Fitting a Minibinder to a DUF4180 Protein

How does a small protein cover an oily patch while also satisfying the charges and exposed backbone around it? That was the problem posed by this largely helical site on a DUF4180 domain-containing protein from Paenibacillus. The structures and outcomes described here were predicted by a structural model and remain unverified by experiment.

The target sequence was: MNYQLVEKNSQTIIVVTSAEPPIATGKEANSFNEACMEHNALRLIVYAEALSEDFFNLRTGLAGEILQKFVNFSLQVAIVTTNGSLIQGRMKELLVESNRGNMFRVFASQAEAEIWLAGS

The starting binder, 80 residues long, was: PRDPVEMNDEEMKAALAEAAKEPDRPEHQRLFVGLVDEGRRQAAATEDEDLREDLNILVFRALLIRAEGLRLIREAAARQ

Co-folded model of the target and the binder:
């Protein structure tokens, strides 16, 4: 898993740019929480490339598995993707709903995600 | 004791939102944990892909609602 630290407004943000292979199970998603714990960070940005496409397929249940890990560690999480085709149908409706909250949001750019996470 | 499947989506969202105002109460913790566990169990057991999708959405939504309640409590405590 490839990640960087970003400091903004005295907040440490973990930015995961990729994983080889992409994270495809709840067990593999423990790597997100471990990186955050190592750096005392509660704010996470994950590029969609780091996630299996199964994350965006509601029939797999992977999104709920991974979200549970984030909730268990009290993380605020942003997904960054420019690929709108990943977010269609009922997933799009669910993510619109999610973007109204303050736990889990989807953005087109890292800059937008950082503004949200640092302003929380 | 209500079976969560007997409620429509809007009734379920409203009930979860009320429970999320006091997320540490044992009754509310049991509601969220029970709903998530049962939703996952049913999704794993069904061969109906549309039902599986519905159940996975319910699980995801319940997790979001609980997380928001917990976050608000933590923020209030941090201000004092």
């Amino acid at each position: 898993m490839n990640y960087q630290l970003v400091e903004k407004n005295s907040q440490t943000i973990i930015v995961v740019t990729s994983a080889e292979p992409p994270i495809a199970t709840g067990k593999e998603a423990n790597s997100f929480n471990e990186a955050c714990m190592e750096h005392n960070a509660l704010r996470l940005i994950v590029y969609a490339e780091a996630l299996s496409e199964d994350f965006f397929n509601l029939r797999t249940g992977l999104a709920g598995e991974i979200l549970q890990k984030f909730v268990n560690f009290s993380l605020q999480v942003a997904i960054v993707t420019t690929n709108g085709s990943l977010i269609q149908g009922r997933m799009k409706e669910l993510l619109v709903e999610s973007n109204r909250g303050n736990m889990f949001r989807v953005f087109a750019s890292q800059a937008e995600a950082e503004i949200w996470l640092a302003g929380s | 004791p209500r079976d969560p499947v007997e409620m429509n989506d809007e009734e379920m969202k409203a009930a979860l939102a009320e429970a999320a105002k006091e997320p540490d109460r044992p009754e509310h913790q049991r509601l969220f944990v029970g709903l998530v566990d049962e939703g996952r169990r049913q999704a794993a057991a069904t061969e109906d892909e549309d039902l599986r999708e519905d159940l996975n959405i319910l699980v995801f939504r319940a997790l979001l609602i609980r997380a928001e309640g917990l976050r608000l409590i933590r923020e209030a405590a941090a201000r004092q």

The binder lay against the site mainly through its third helix. Each candidate was made from, and compared with, the best design so far, which I'll call the working design. Edited residues always belong to the binder, and the partners they touch to the target.

The first candidate was L70R+R71L, late in the third helix. L70 had no steady partner, while R71 rested against target N102. The predicted call was improved binding, and this became the working design. R70 stayed free, but L71 reached M103 as well as N102, and binder E68 gained contacts along that loop. Leucine plausibly suited the greasy methionine, though neither edit was tested alone.

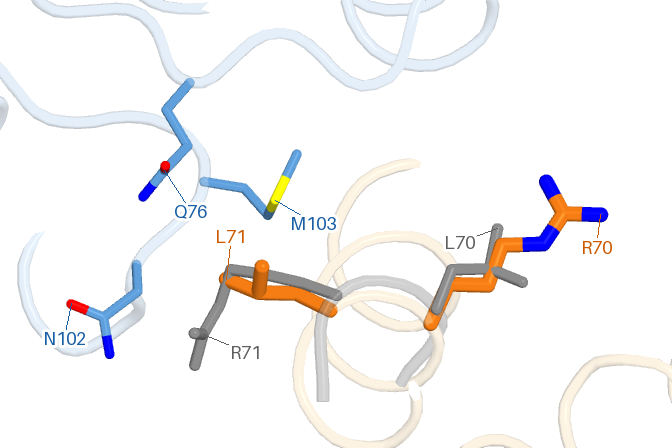
L70R+R71L beside target Q76, N102 and M103, with old side chains gray, new ones orange and target residues blue. Each close-up shows one of several predicted models, with close polar atoms joined by dashes; the discussion ignores those that don't recur across predictions.

In K13Q+E68A, the first-helix lysine had paired with target E97, and E68 had hydrogen-bonded to the backbone of N102 and M103. Modelled binding dropped sharply. Neither replacement found a steady partner, so the lost polar contacts were the likely cost.

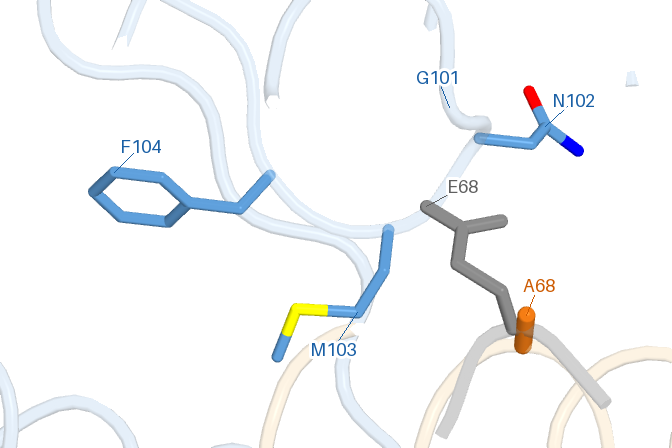
E68A beside target G101, N102, M103 and F104.

V5S+D9Y+L71F changed two residues away from the interface, along with the leucine on target N102 and M103. Benchmarked against the working design, it ranked higher for predicted binding and took its place. F71 kept both partners, perhaps covering them more fully, while S5 and Y9 made no steady contact. Binder K13 lost its salt bridge here, suggesting that E68 had been the more important loss in the previous candidate.

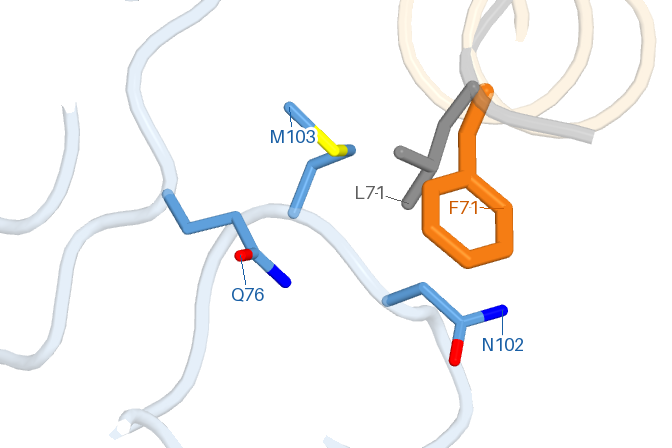
L71F beside target Q76, N102 and M103.

F60W+L63M went to the middle of the interface. F60 sat among target A63, L67, L94 and F104, and L63 lay over G64, L67 and Q68. Our calculations indicated that the pair disfavored complex formation. Yet W60 added F55, L95 and a hydrogen bond to S98, and M63 kept leucine's partners. Binder N56 lost its hold on the R59 backbone and G61, so the new side chains may have disturbed the neighboring fit.

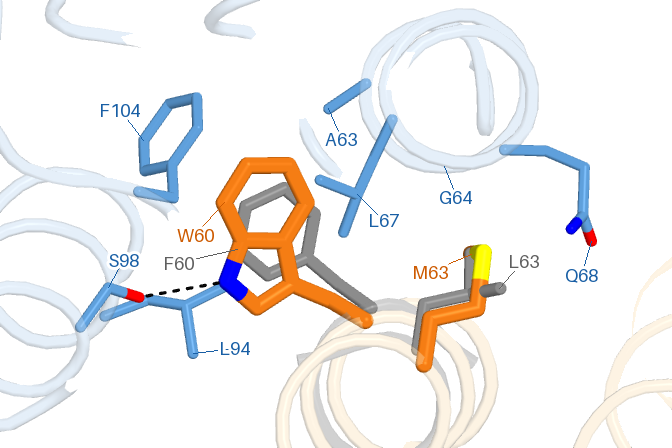
F60W+L63M among target A63, L67, Q68, L94, S98 and F104.

D50F+L64I replaced an aspartate paired with target R59 and a leucine touching L67, S98 and F104. The computed outcome was no real change in binding, and ties were not carried forward. I64 kept the same partners, while F50 only grazed R59, which neighboring binder acids probably still satisfied.

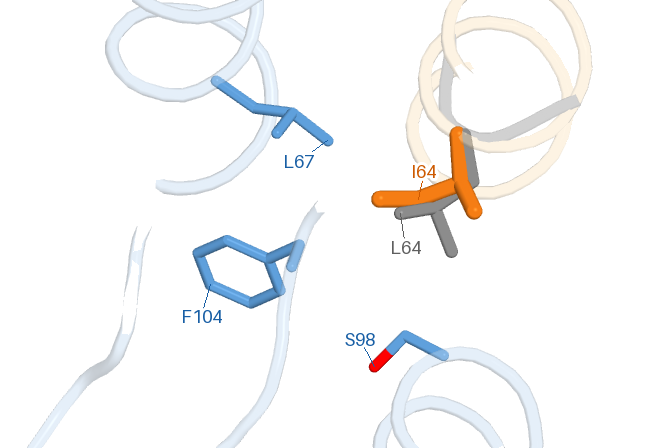
L64I beside target L67, S98 and F104.

Next came E53A+R61V+R74Q. E53 had bridged target R59 and R90, R61 had touched L94 and paired with E97, and R74 had brushed S74 and M103. Swapping these in left a weaker predicted binder. A53 retained only L58, V61 skimmed L94, and Q74 lost contact. Shedding several salt bridges together may have added up.

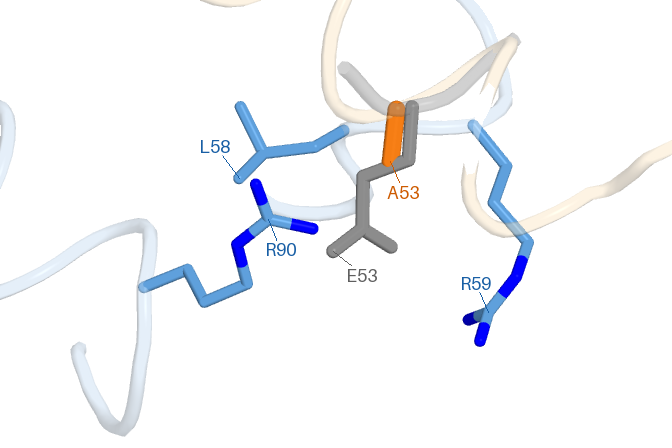
E53A beside target L58, R59 and R90.

P1M+R70L altered the free amino terminus and an arginine just within reach of target S74. The modelled call was unchanged binding. M1 had no partner and L70 merely brushed V71, as might be expected of peripheral positions.

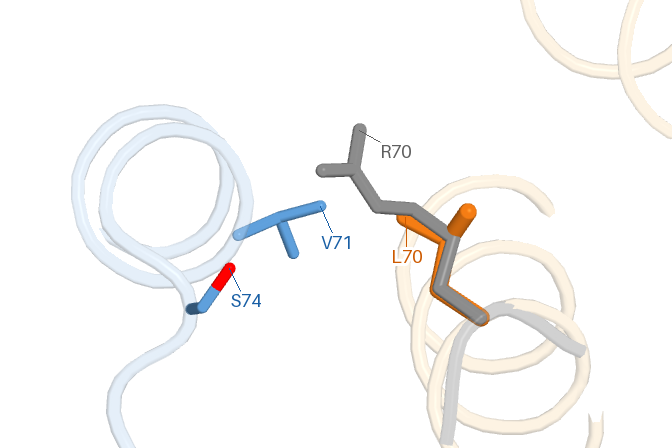
R70L beside target V71 and S74.

F60K+A67P+R70D replaced the central phenylalanine, the alanine against target V71 and M103, and the arginine near S74. Predicted binding fell steeply, and the binder could not be placed reliably. A charge in an oily pocket and a proline within a helix were both plausible causes.

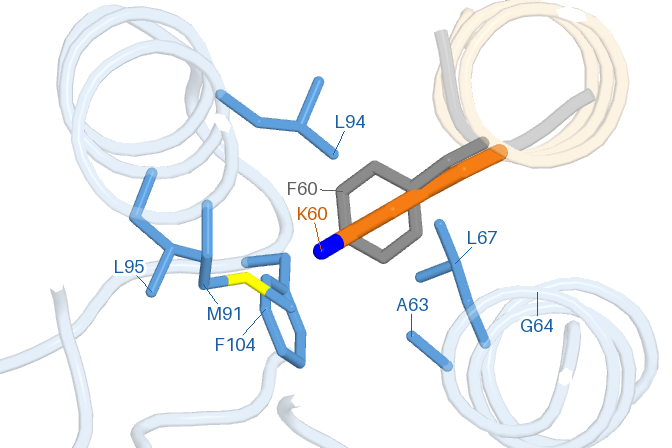
F60K laid onto the earlier design's pose, among target A63, L67, L94 and F104.

With D54E+R70Y, the edits fell on an aspartate paired with target R90 and again on the arginine near S74. The variant ranked about level for computed binding. Y70 settled against S74, and E54 kept the R90 bridge while binder E53 lost its own. Either acid apparently served at position 54.

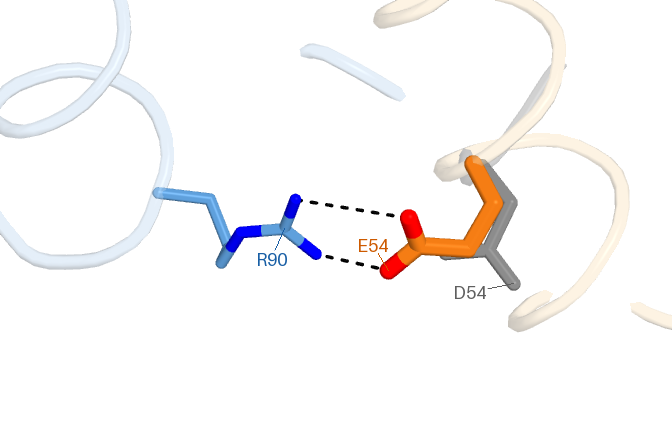
D54E beside target R90.

E53G+F60I+A67I changed the glutamate between target R59 and R90, the pocket phenylalanine, and the alanine facing V71 and M103. The calculations found complex formation less favorable. I67 kept alanine's partners, but G53 hardly reached R59, and I60 touched only L58 and A63. An underfilled pocket and a helix loosened by glycine could each have contributed.

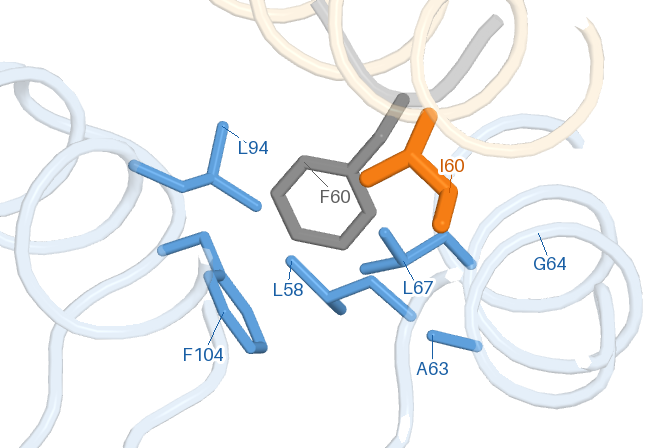
F60I among target L58, A63, L67, L94 and F104.

In E49W+R66Y, the glutamate had paired with target R59, and the arginine had skirted Q68, V71 and N72. The predicted result was essentially the same binding. W49 lay against R59 and Y66 against V71, and this packing perhaps offset the lost charge pairing.

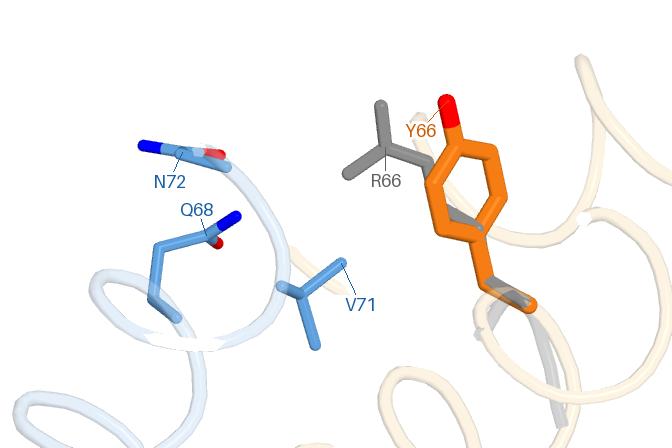
R66Y beside target Q68, V71 and N72.

R52Y+F71A exchanged an arginine grazing target R59 and the ring covering N102 and M103. These swaps left an equally good binder in the model. Y52 leaned on R59, while A71 scarcely reached M103. Either the tyrosine compensated, or the ring at 71 mattered less than its arrival had suggested.

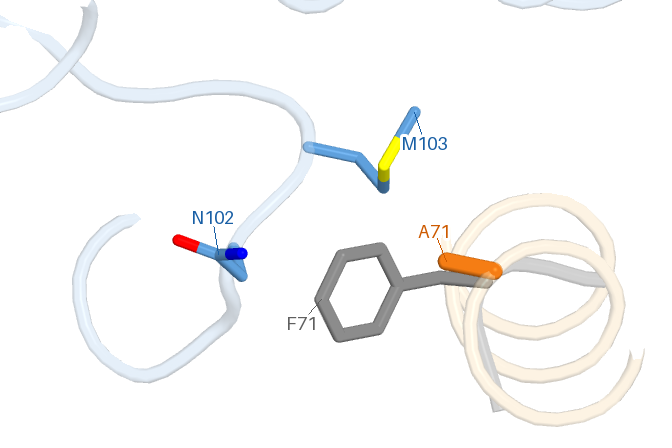
F71A beside target N102 and M103.

R40M+R61V+R70K involved the second helix, where R40 hydrogen-bonded to target Q68 and the G64 backbone. R61 had paired with E97, and R70 had brushed S74. Predicted binding was unchanged. M40 rested on E65 and Q68, V61 grazed L94, and K70 hydrogen-bonded to S74 and the V71 backbone, possibly repaying the losses.

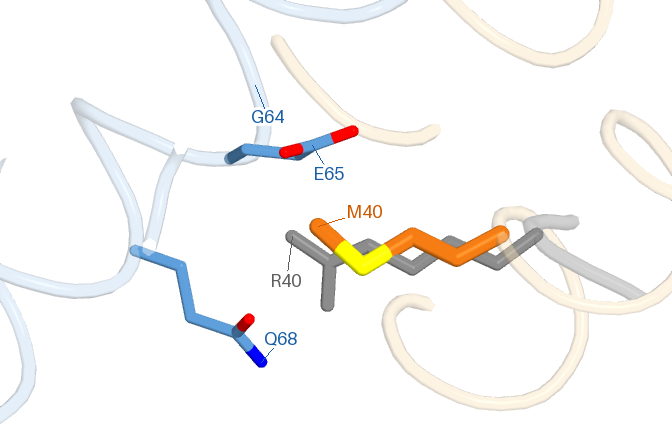
R40M beside target G64, E65 and Q68.

E49K+R61E+A67E reversed the charges facing target R59 and E97 and replaced the alanine on V71 and M103. Binding dropped, according to the model. K49 now sat near positive R59, E61 near negative E97, and E67 against nonpolar side chains. Repulsion and the cost of stripping water from an acid offered likely explanations.

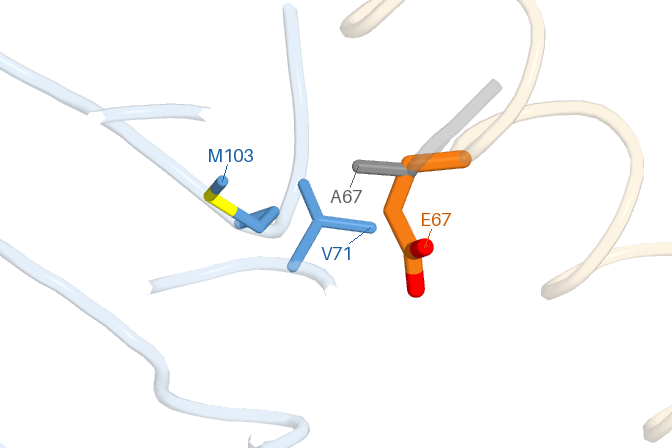
A67E beside target V71 and M103.

D54P+F60Q+F71I edited a partner of target R90, the pocket phenylalanine, and the ring on N102 and M103. It ranked far below the working design for predicted binding, with no dependable placement from which to read contacts. I suspect that proline disrupted the helix and that polar glutamine suited the pocket poorly.

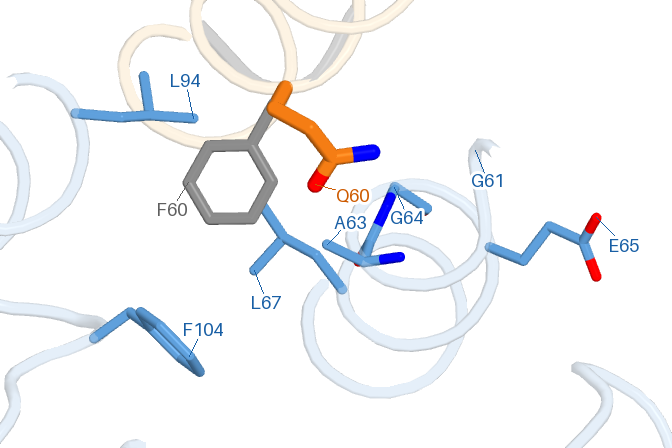
F60Q laid onto the earlier design's pose, among target A63, L67, L94 and F104.

E49F+R70V removed an acid paired with target R59 and the arginine beside S74. Our calculations indicated a neutral effect on complex formation. F49 lay along R59, binder D50 lost its bridge there, and V70 only skimmed S74. Aromatic rings can pack well against arginine, which may have made up the difference.

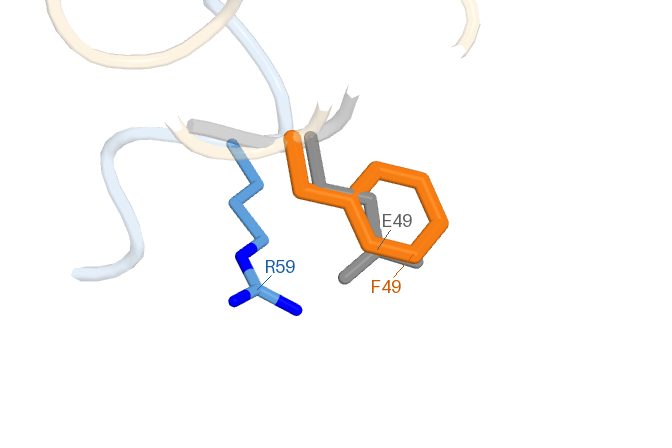
E49F beside target R59.

In E53Q+R66W, the glutamate had touched target L58 and bridged R59 and R90, while the arginine had hovered near Q68, V71 and N72. The outcome was no appreciable change in modelled binding. Q53 kept only L58, and W66 met V71. The charge at 53 seemed dispensable, at least in this company.

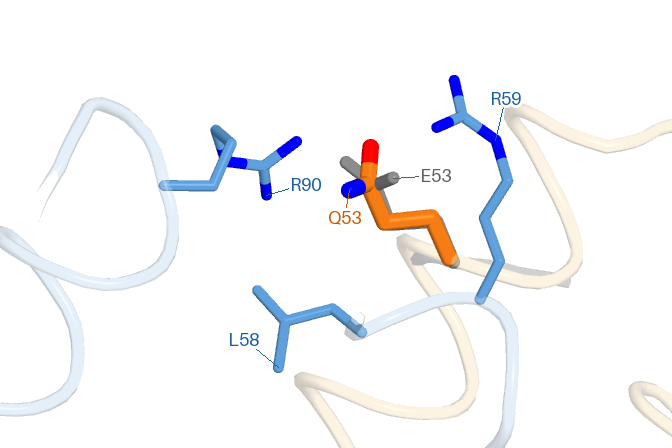
E53Q beside target L58, R59 and R90.

D50W+N56Y+F60W replaced a partner of target R59, the asparagine bonded to the L58 and R59 backbone, and the pocket phenylalanine. The swaps left the binder about as strong, by prediction. W50 met R90, Y56 spread over R59, T60 and G61, and W60 again added F55, L95 and S98. The pocket could apparently accept tryptophan, though the extra contacts brought no net gain.

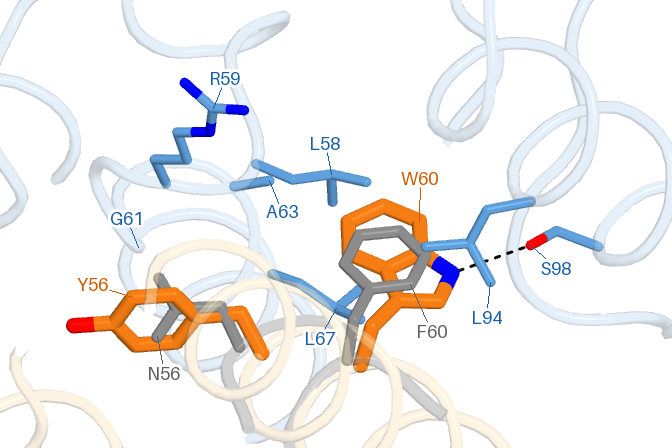
N56Y+F60W among target L58, R59, G61, L67, L94 and S98.

The best design overall was therefore the third candidate, carrying V5S+D9Y+L70R+R71F relative to the start. Its interface was confidently modelled, and its predicted binding was far better than the starting binder's, a gain the contacts only partly explained.

Its sequence was: PRDPSEMNYEEMKAALAEAAKEPDRPEHQRLFVGLVDEGRRQAAATEDEDLREDLNILVFRALLIRAEGRFLIREAAARQ

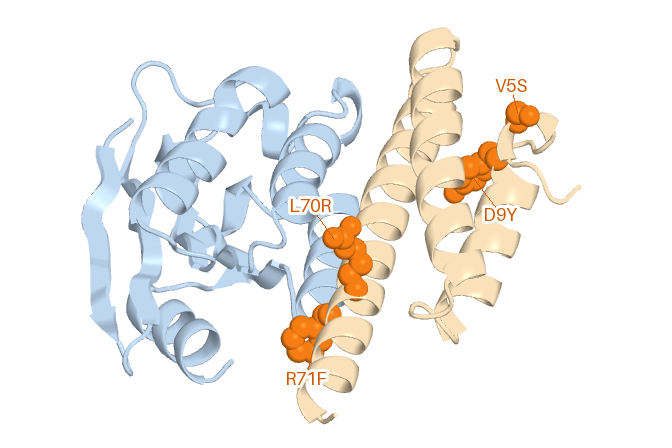
The final complex, with the target pale blue, the binder pale orange and side chains that differ from the start as orange spheres.

So what did this target want? The predictions favored an unbroken helix with a nonpolar face, formed by binder I57, F60, L63, L64 and A67, centered on an aromatic ring at 60. Phenylalanine was the safest choice there. At one end, they favored binder E68 hydrogen-bonding to target N102, with a nonpolar residue at 71 beside target M103. At the other, binder acids at 49, 50, 53 and 54 met target R59 and R90, although individual acids could be traded away. Binder positions 66 and 70 tolerated varied chemistry.

The warnings all came from combined edits, but the predictions argued against a smaller or polar residue at 60, proline in the binding helix, alanine at 68, an acid at 67, removing several salt bridges at once, and facing the target's charges with charges of the same sign.